# Substitutions in a minibinder against a ferritin-like protein

The starting design is a 65-residue minibinder that lays two helices against a ferritin-like protein from Lactobacillus iners.

Target sequence: MKYPKTKEILNEAVADLIKLHLVVHQHHWYMRGERFLKLHPYLDEVMDELSEQLDLAAERIVILDGNPCSSLKEVLEKSKIKESEGDYNLTINERFSIIVDDLRQLRDLYQKGIRISAEEGDDSTNDMLILFNTSVEKRIWMMSAELDQAPKNDD

Starting design: MTEPERDLRRELAKLRAEMRELQRVKASGDASREEYDEAFDRVARASRAFDAALRRVHEARRARQ

The two are predicted to dock like this:
Amino acid sequence: MKYPKTKEILNEAVADLIKLHLVVHQHHWYMRGERFLKLHPYLDEVMDELSEQLDLAAERIVILDGNPCSSLKEVLEKSKIKESEGDYNLTINERFSIIVDDLRQLRDLYQKGIRISAEEGDDSTNDMLILFNTSVEKRIWMMSAELDQAPKNDD
Amino acid sequence: MTEPERDLRRELAKLRAEMRELQRVKASGDASREEYDEAFDRVARASRAFDAALRRVHEARRARQ
Repeated sequence: MKYPKTKEILNEAVADLIKLHLVVHQHHWYMRGERFLKLHPYLDEVMDELSEQLDLAAERIVILDGNPCSSLKEVLEKSKIKESEGDYNLTINERFSIIVDDLRQLRDLYQKGIRISAEEGDDSTNDMLILFNTSVEKRIWMMSAELDQAPKNDD
Repeated sequence: MTEPERDLRRELAKLRAEMRELQRVKASGDASREEYDEAFDRVARASRAFDAALRRVHEARRARQ
């Protein structure tokens, strides 16, 4: 089996990306508030980024003769991202804070994958995860700035 | 450094500048809703340009054998 630890990290990422896409979609559906017209479409961009990363991560697993996580049972078993039922009473700031915390979990997983892919010599996955990490850190920075918070990419 | 990587650095610098401007507008306390939204929109456009540049770096690296 070539790159077994890298494939496992990629599958954790696939599961997190599937789950987080739904989490962001839920906040998109339930959003209300003064800045709705501006910030509601903003979450579409976040979802698009997650979908692109998902496709690339799953494709890489297939290229490596692996089996990407592709059922809800697998997603729930592998992803530690928390979810809840929709709640109209959350403010936009509360929703952004939840998404930022989830994006930090994704960032941490990408950083672990960067180390593991380097150790196993999977240069193509290493390069891909470095780019994913750059994208997710940028998103954390932007959403944290909307909350008047530091991005905390330096922890 | 490749041309796509150079472009990525330029787009990051632009995004960083727009983020600083958004923070300045927020900190002023006097910005209208329209002024804030315009600054936000400039950040959003710079972010999309950065994302496009990042994609080009990925594509260029994948094409190298």

Binder helix 1 rests on the target around W141 and M142. Helix 2 spans a longer stretch, placing F40 against target K38, L39 and Y42, F50 against target T134 and K138, and L54 against target L131 and S135, with salt bridges along the way.

All structures and binding outcomes here are computed, not measured. Substitutions are always in the binder, and each mutant is made from and compared with the best design so far.

## L15K/D37W/R48Q

Binder L15 rests on target K138 and W141, while D37 and R48 form salt bridges with target R35 and E45. How does L15K/D37W/R48Q affect complex formation?

Prediction: Complex formation is strongly disfavoured. The mutant cannot be placed reliably. Lost charge pairs and a new positive charge near target K138 are plausible causes, but their effects cannot be separated.

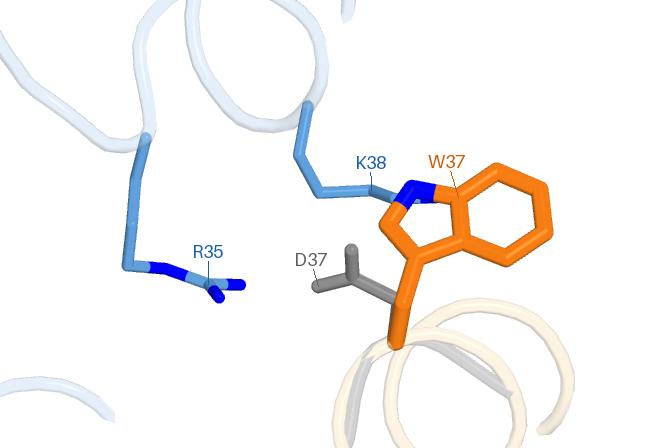
D37W overlaid on the earlier pose near target R35 and K38, with the old side chain gray, the new one orange and target residues blue. Each close-up shows one of several predicted models, with close polar atoms joined by dashes; the description keeps to bonds found in a majority of the models.

## R33K/F40A

Binder R33 pairs with target E34, and F40 lies against target K38, L39 and Y42. Does R33K/F40A help or hurt binding?

Prediction: It hurts. No dependable binding arrangement emerges. Lysine keeps the charge whereas alanine removes a whole ring, so F40A is the likelier cause.

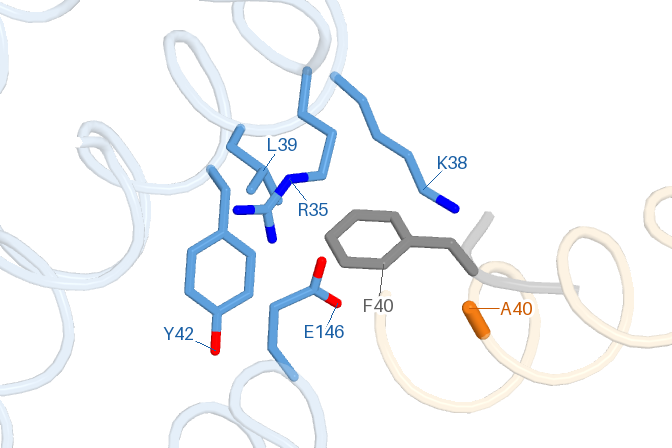
F40A with target R35, K38, L39, Y42 and E146.

## R33I

Here only the arginine that pairs with target E34 changes. Does R33I give a stronger binder, a weaker binder or no change?

Prediction: Essentially no change. Isoleucine only grazes target R35, suggesting that the salt bridge is dispensable. The starting design stays in place.

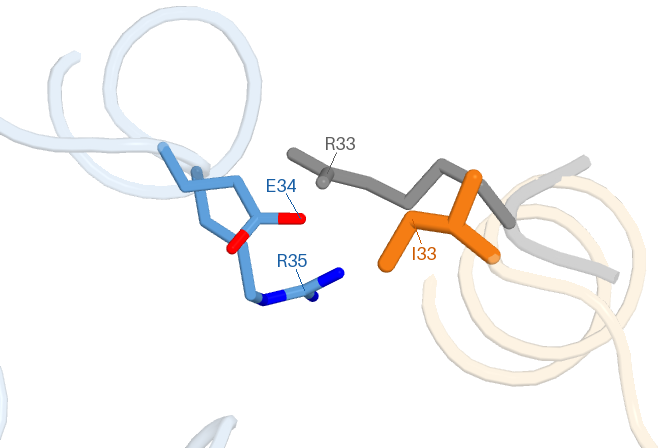
R33I with target E34 and R35.

## R16E

Binder R16 lies against target W141. Is binding tighter or looser after the charge reversal R16E?

Prediction: Tighter, and R16E is carried forward. Glutamate touches the same tryptophan, so the contacts do not explain the gain. A negative charge may better suit a target helix bearing K138 and R139.

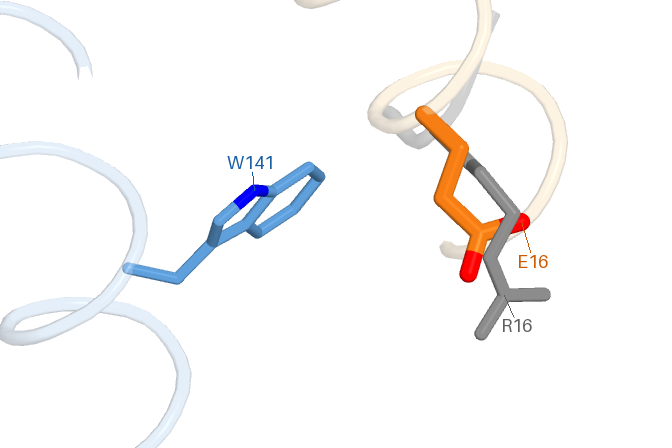
R16E with target W141.

## M19L/A44M

Binder M19 sits on target W141 and M142, while A44 has no lasting contact. What does M19L/A44M do to complex formation?

Prediction: Complex formation is about as favourable as before, and neither substitution is kept. L19 retains both partners and M44 reaches target Y42 and E45. Binder K26, however, loses its hydrogen bond to target A145 and approaches the like charge of target R35, perhaps offsetting the added packing.

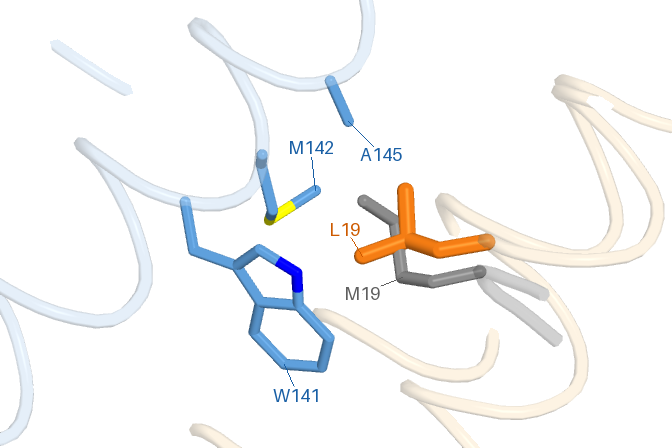
M19L with target W141, M142 and A145.

## F50I/Q65D

Binder F50 presses against target T134 and K138, and the terminal Q65 hydrogen-bonds to target S124. Is binding helped or hurt by F50I/Q65D?

Prediction: It is hurt. I50 keeps only target K138, D65 scarcely reaches target S124, and contacts elsewhere rearrange. Isoleucine may cover this surface less well than a flat ring, though the lost hydrogen bond could also matter.

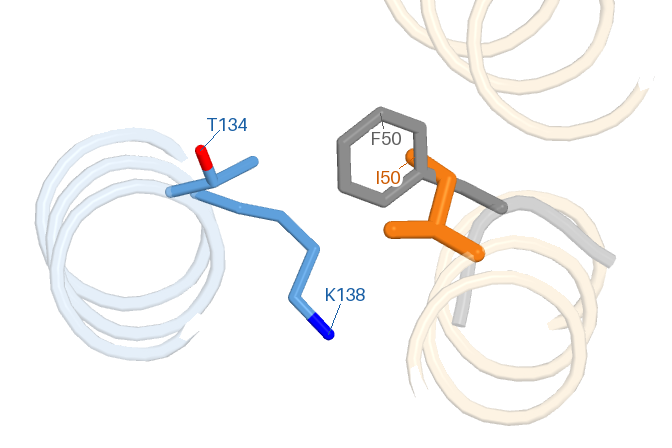
F50I with target T134 and K138.

## Q23G/S47M/D51L

Binder Q23 hydrogen-bonds to the backbone of target A145. Binder S47 and D51 hold target K138 by a hydrogen bond and a salt bridge, although D51 also lies near the acidic target E49. Where does Q23G/S47M/D51L belong: stronger, weaker or unchanged?

Prediction: A much weaker binder. Its position on the target is uncertain. Taking polar partners from target K138 is probably costly, and glycine may also destabilize helix 1.

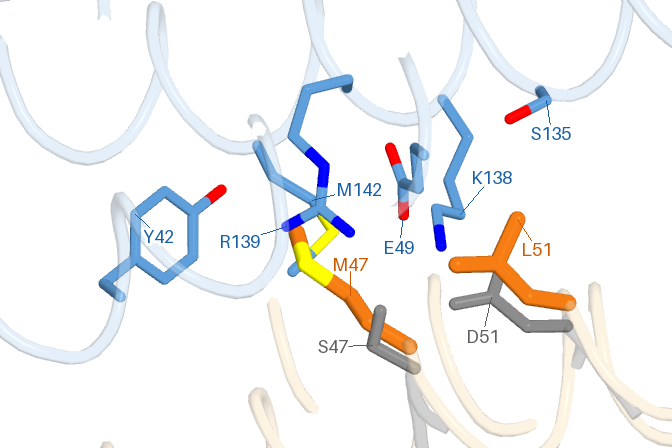
D51L and S47M overlaid on the earlier pose, with target Y42, E49, S135, K138, R139 and M142.

## L15N/Q23E/F40Y

Binder L15 touches target K138 and W141, Q23 bonds to target A145, and F40 covers target K38, L39 and Y42. Tighter or looser after L15N/Q23E/F40Y?

Prediction: Tighter, and all three join R16E. The binder shifts, with N15 against target K138, E23 hydrogen-bonded to target W141, and Y40 on target L39. Binder D51 gains a salt bridge to target R139, and binder F50 reaches target S135. The new seating may explain the gain, which cannot be assigned to one substitution.

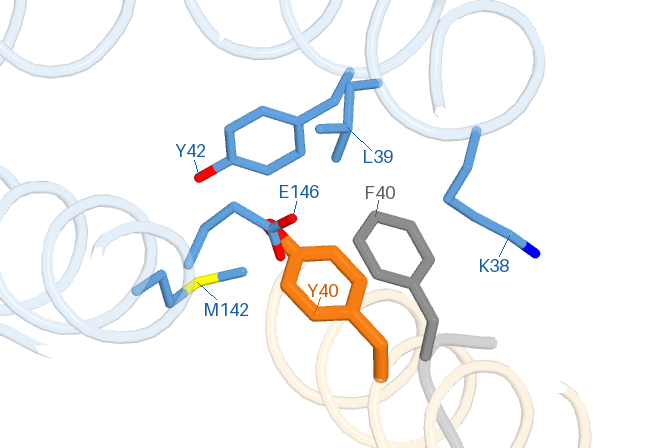
F40Y with target K38, L39, Y42, M142 and E146.

## E23Q/L54Q

Binder E23 hydrogen-bonds to target W141, and L54 meets target L131. How does complex formation respond to E23Q/L54Q?

Prediction: It is disfavoured. Q23 only brushes target W141 and A145, while Q54 bonds to the backbone of target L131. This and other new hydrogen bonds apparently fail to replace the tryptophan bond and the nonpolar packing.

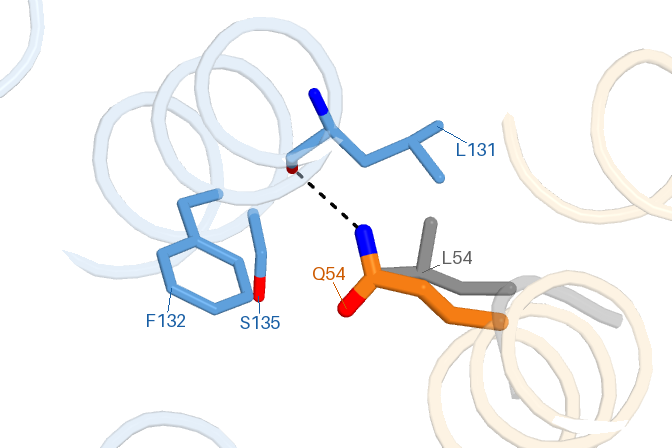
L54Q with target L131, F132 and S135.

## L54M

The binder leucine resting on target L131 now becomes methionine. Does L54M hurt or help binding?

Prediction: It helps, and L54M enters the best design so far. M54 still meets target L131, and binder R61 gains a salt bridge to target D127. A longer, more flexible nonpolar chain may let this end of helix 2 settle better.

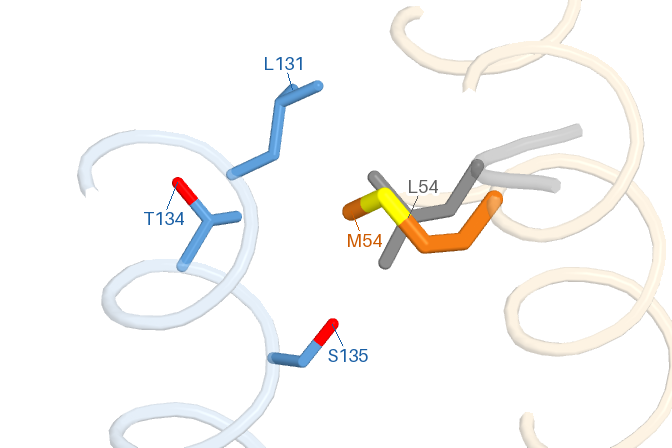
L54M with target L131, T134 and S135.

## M19L/Y36F

Binder M19 contacts target W141 and M142. Binder Y36 leans on target R35 and hydrogen-bonds to target E146. Is the M19L/Y36F mutant stronger, weaker or unchanged?

Prediction: About unchanged, so it is not kept. L19 preserves the packing, while F36 lacks the bonding hydroxyl and hardly meets target R35. That hydrogen bond seems inessential, unless leucine compensates for its loss.

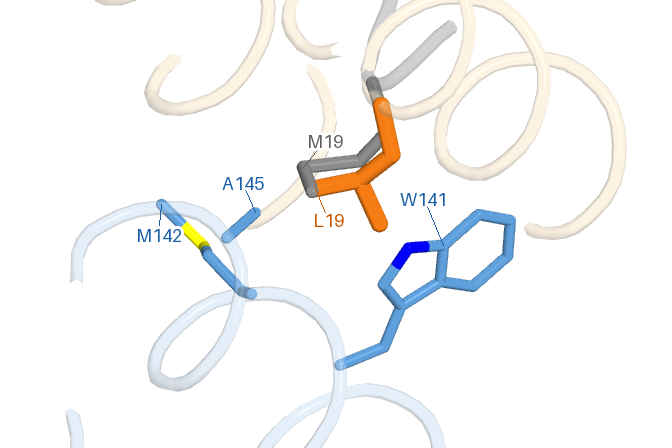
M19L with target W141, M142 and A145.

## K26R

Binder K26 bonds to the backbone of target A145 and forms a salt bridge with target D148. Does K26R tighten or loosen binding?

Prediction: Neither, really, and lysine stays. Arginine keeps the backbone bond and exchanges the salt bridge for packing against target D148 and Q149, apparently an even trade.

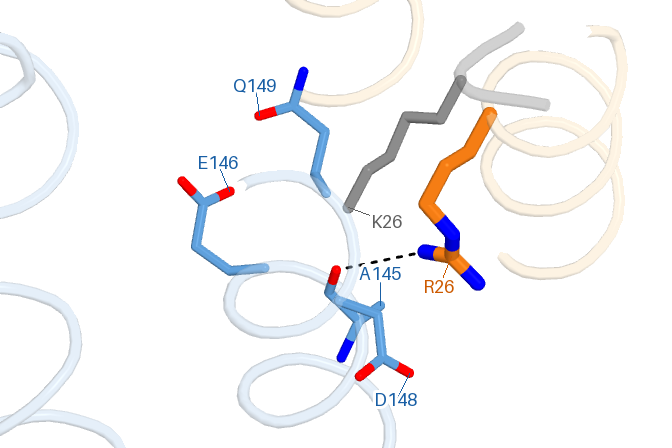
K26R with target A145, E146, D148 and Q149.

## F50L/R62Q

Binder F50 lies over target S135 and K138, while R62 touches target L56 and pairs with target E59. What happens to complex formation with F50L/R62Q?

Prediction: It is strongly disfavoured. No trustworthy placement is found. The loss echoes the mutant containing F50I and suggests that the ring matters, but removing the salt bridge may contribute too.

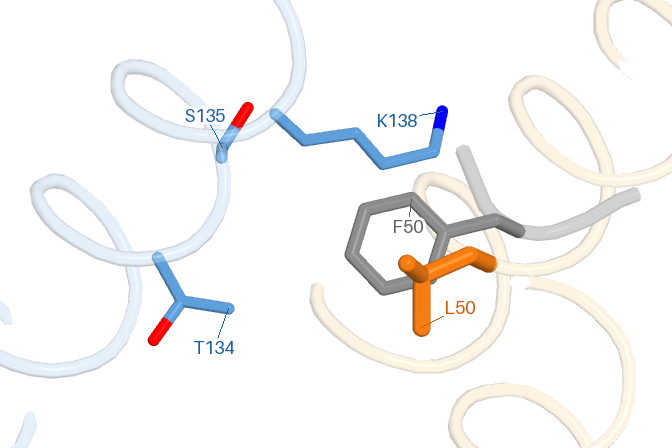
F50L with target T134, S135 and K138.

## M19F

Binder M19 fits against target W141 and M142. Does an aromatic ring here, M19F, help or hurt binding?

Prediction: It hurts. F19 touches target W141 and A145 but leaves M142. Binder E23 loses target W141, and binder F50 loses target S135, so the rigid ring probably disturbs the surrounding fit.

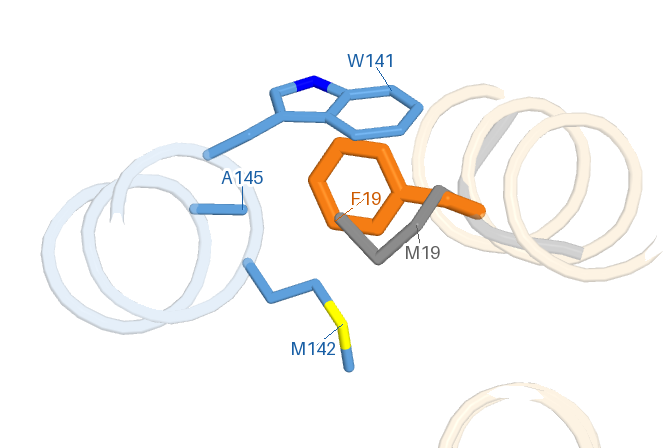
M19F with target W141, M142 and A145.

## M19L/V43A

Binder M19 and V43 meet target M142 from different helices, and M19 also touches target W141. Does M19L/V43A make a stronger binder, a weaker one or no difference?

Prediction: A stronger binder, and both substitutions are kept. The new residues retain those partners, and binder K26 gains a hydrogen bond to the backbone of target E146. Earlier mutants containing M19L are neutral, which points to alanine or the combination, perhaps through a closer fit around target M142.

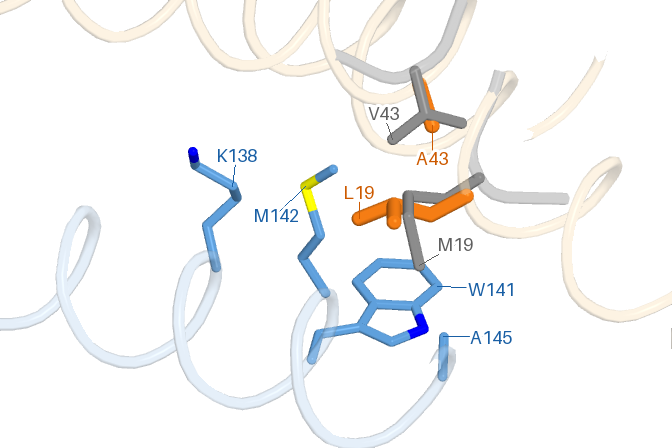
M19L and V43A with target K138, W141, M142 and A145.

## F50W/V57K/Q65Y

Binder F50 covers target T134, S135 and K138, V57 rests on target L131, and Q65 skims target R60 and I63. Tighter or looser with F50W/V57K/Q65Y?

Prediction: Far looser. The complex has no well-defined arrangement. Tryptophan may be too bulky, and lysine brings charge to a nonpolar patch, but no substitution is tested alone.

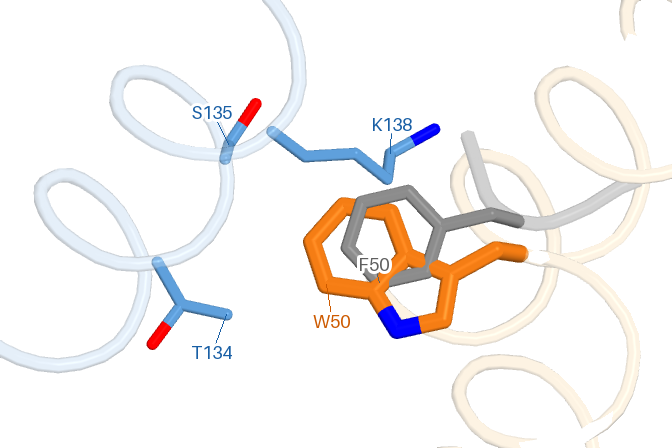
F50W with target T134, S135 and K138.

## H58L

Binder H58 sits among target L56, L131 and F132. How does H58L affect complex formation?

Prediction: Complex formation is largely unaffected, and histidine stays. Leucine touches the same residues, so either side chain seems to fill the space. New polar contacts from binder R62 and Q65 to target D55 and R60 bring no evident benefit.

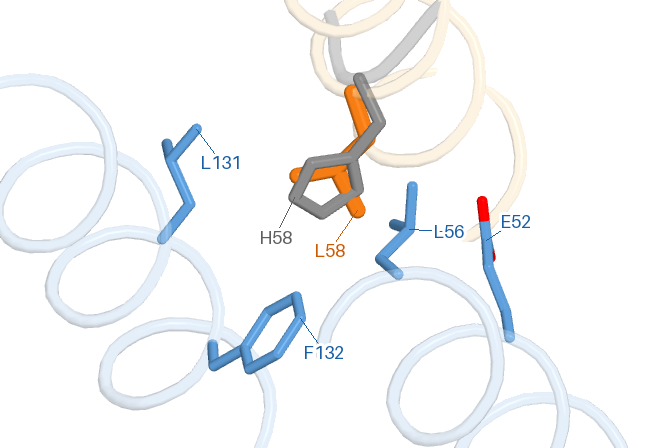
H58L with target E52, L56, L131 and F132.

## N15D

Binder N15 lies against target K138. Does adding a negative charge with N15D help or hurt binding?

Prediction: Neither, so asparagine remains. D15 keeps the contact and adds a salt bridge to target K138. The cost of stripping water from the charges may cancel their attraction.

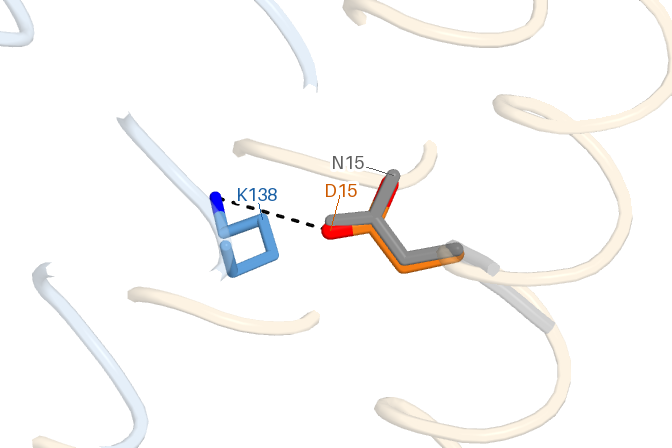
N15D with target K138.

## D41V

Binder D41 forms a salt bridge with target K38. Is the binder stronger, weaker or unchanged with D41V?

Prediction: Weaker. Valine finds no stable partner. Binder D37 switches its salt bridge from target R35 to K38, and binder Y36 loses target R35, suggesting that D41 supports a wider network.

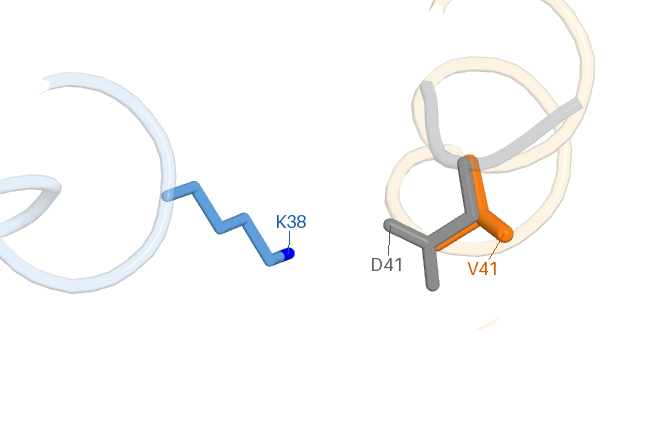
D41V with target K38.

## The final design

The best design overall is the M19L/V43A mutant, which carries L15N/R16E/M19L/Q23E/F40Y/V43A/L54M relative to the start. It is predicted to bind far better than the starting design, with a confidently modelled interface.

Final sequence: MTEPERDLRRELAKNEAELRELERVKASGDASREEYDEAYDRAARASRAFDAAMRRVHEARRARQ

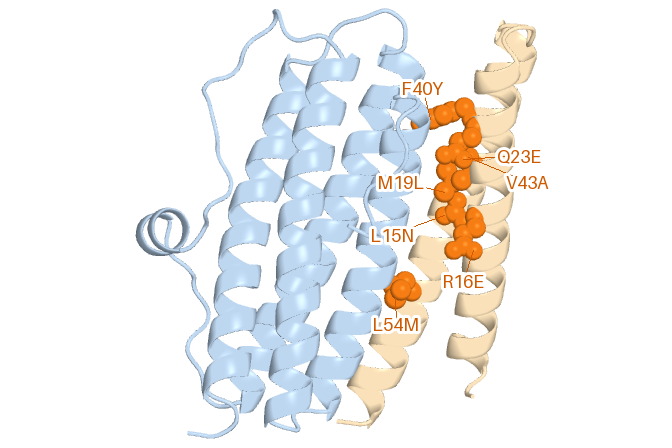
The final complex, with the target pale blue, the binder pale orange and side chains that differ from the start as orange spheres.

## What this target wants from a binder

The predictions favour nonpolar side chains of carefully matched size. Around target W141 and M142, that means leucine at binder position 19 together with alanine at 43. Target L131 suits methionine at 54, with valine at 57 alongside. Tyrosine at 40, against target K38 and L39, and phenylalanine at 50, against target T134, S135 and K138, appear to anchor helix 2, although that evidence comes from combined substitutions.

Around this packing, the predictions favour acidic binder residues: E16 and E23 beside target W141, D37 and D41 facing target R35 and K38, and D51 facing target K138 and R139. Binder positions 26, 33 and 58 tolerate the single substitutions tried, and an extra salt bridge at 15 brings no clear predicted gain.

The predictions argue against phenylalanine at 19 and valine in place of the acid at 41. More tentatively, they discourage removing the ring at 40, resizing the side chain at 50, putting polar residues at 54 or 57, and depriving target K138 of its partners at binder positions 47 and 51.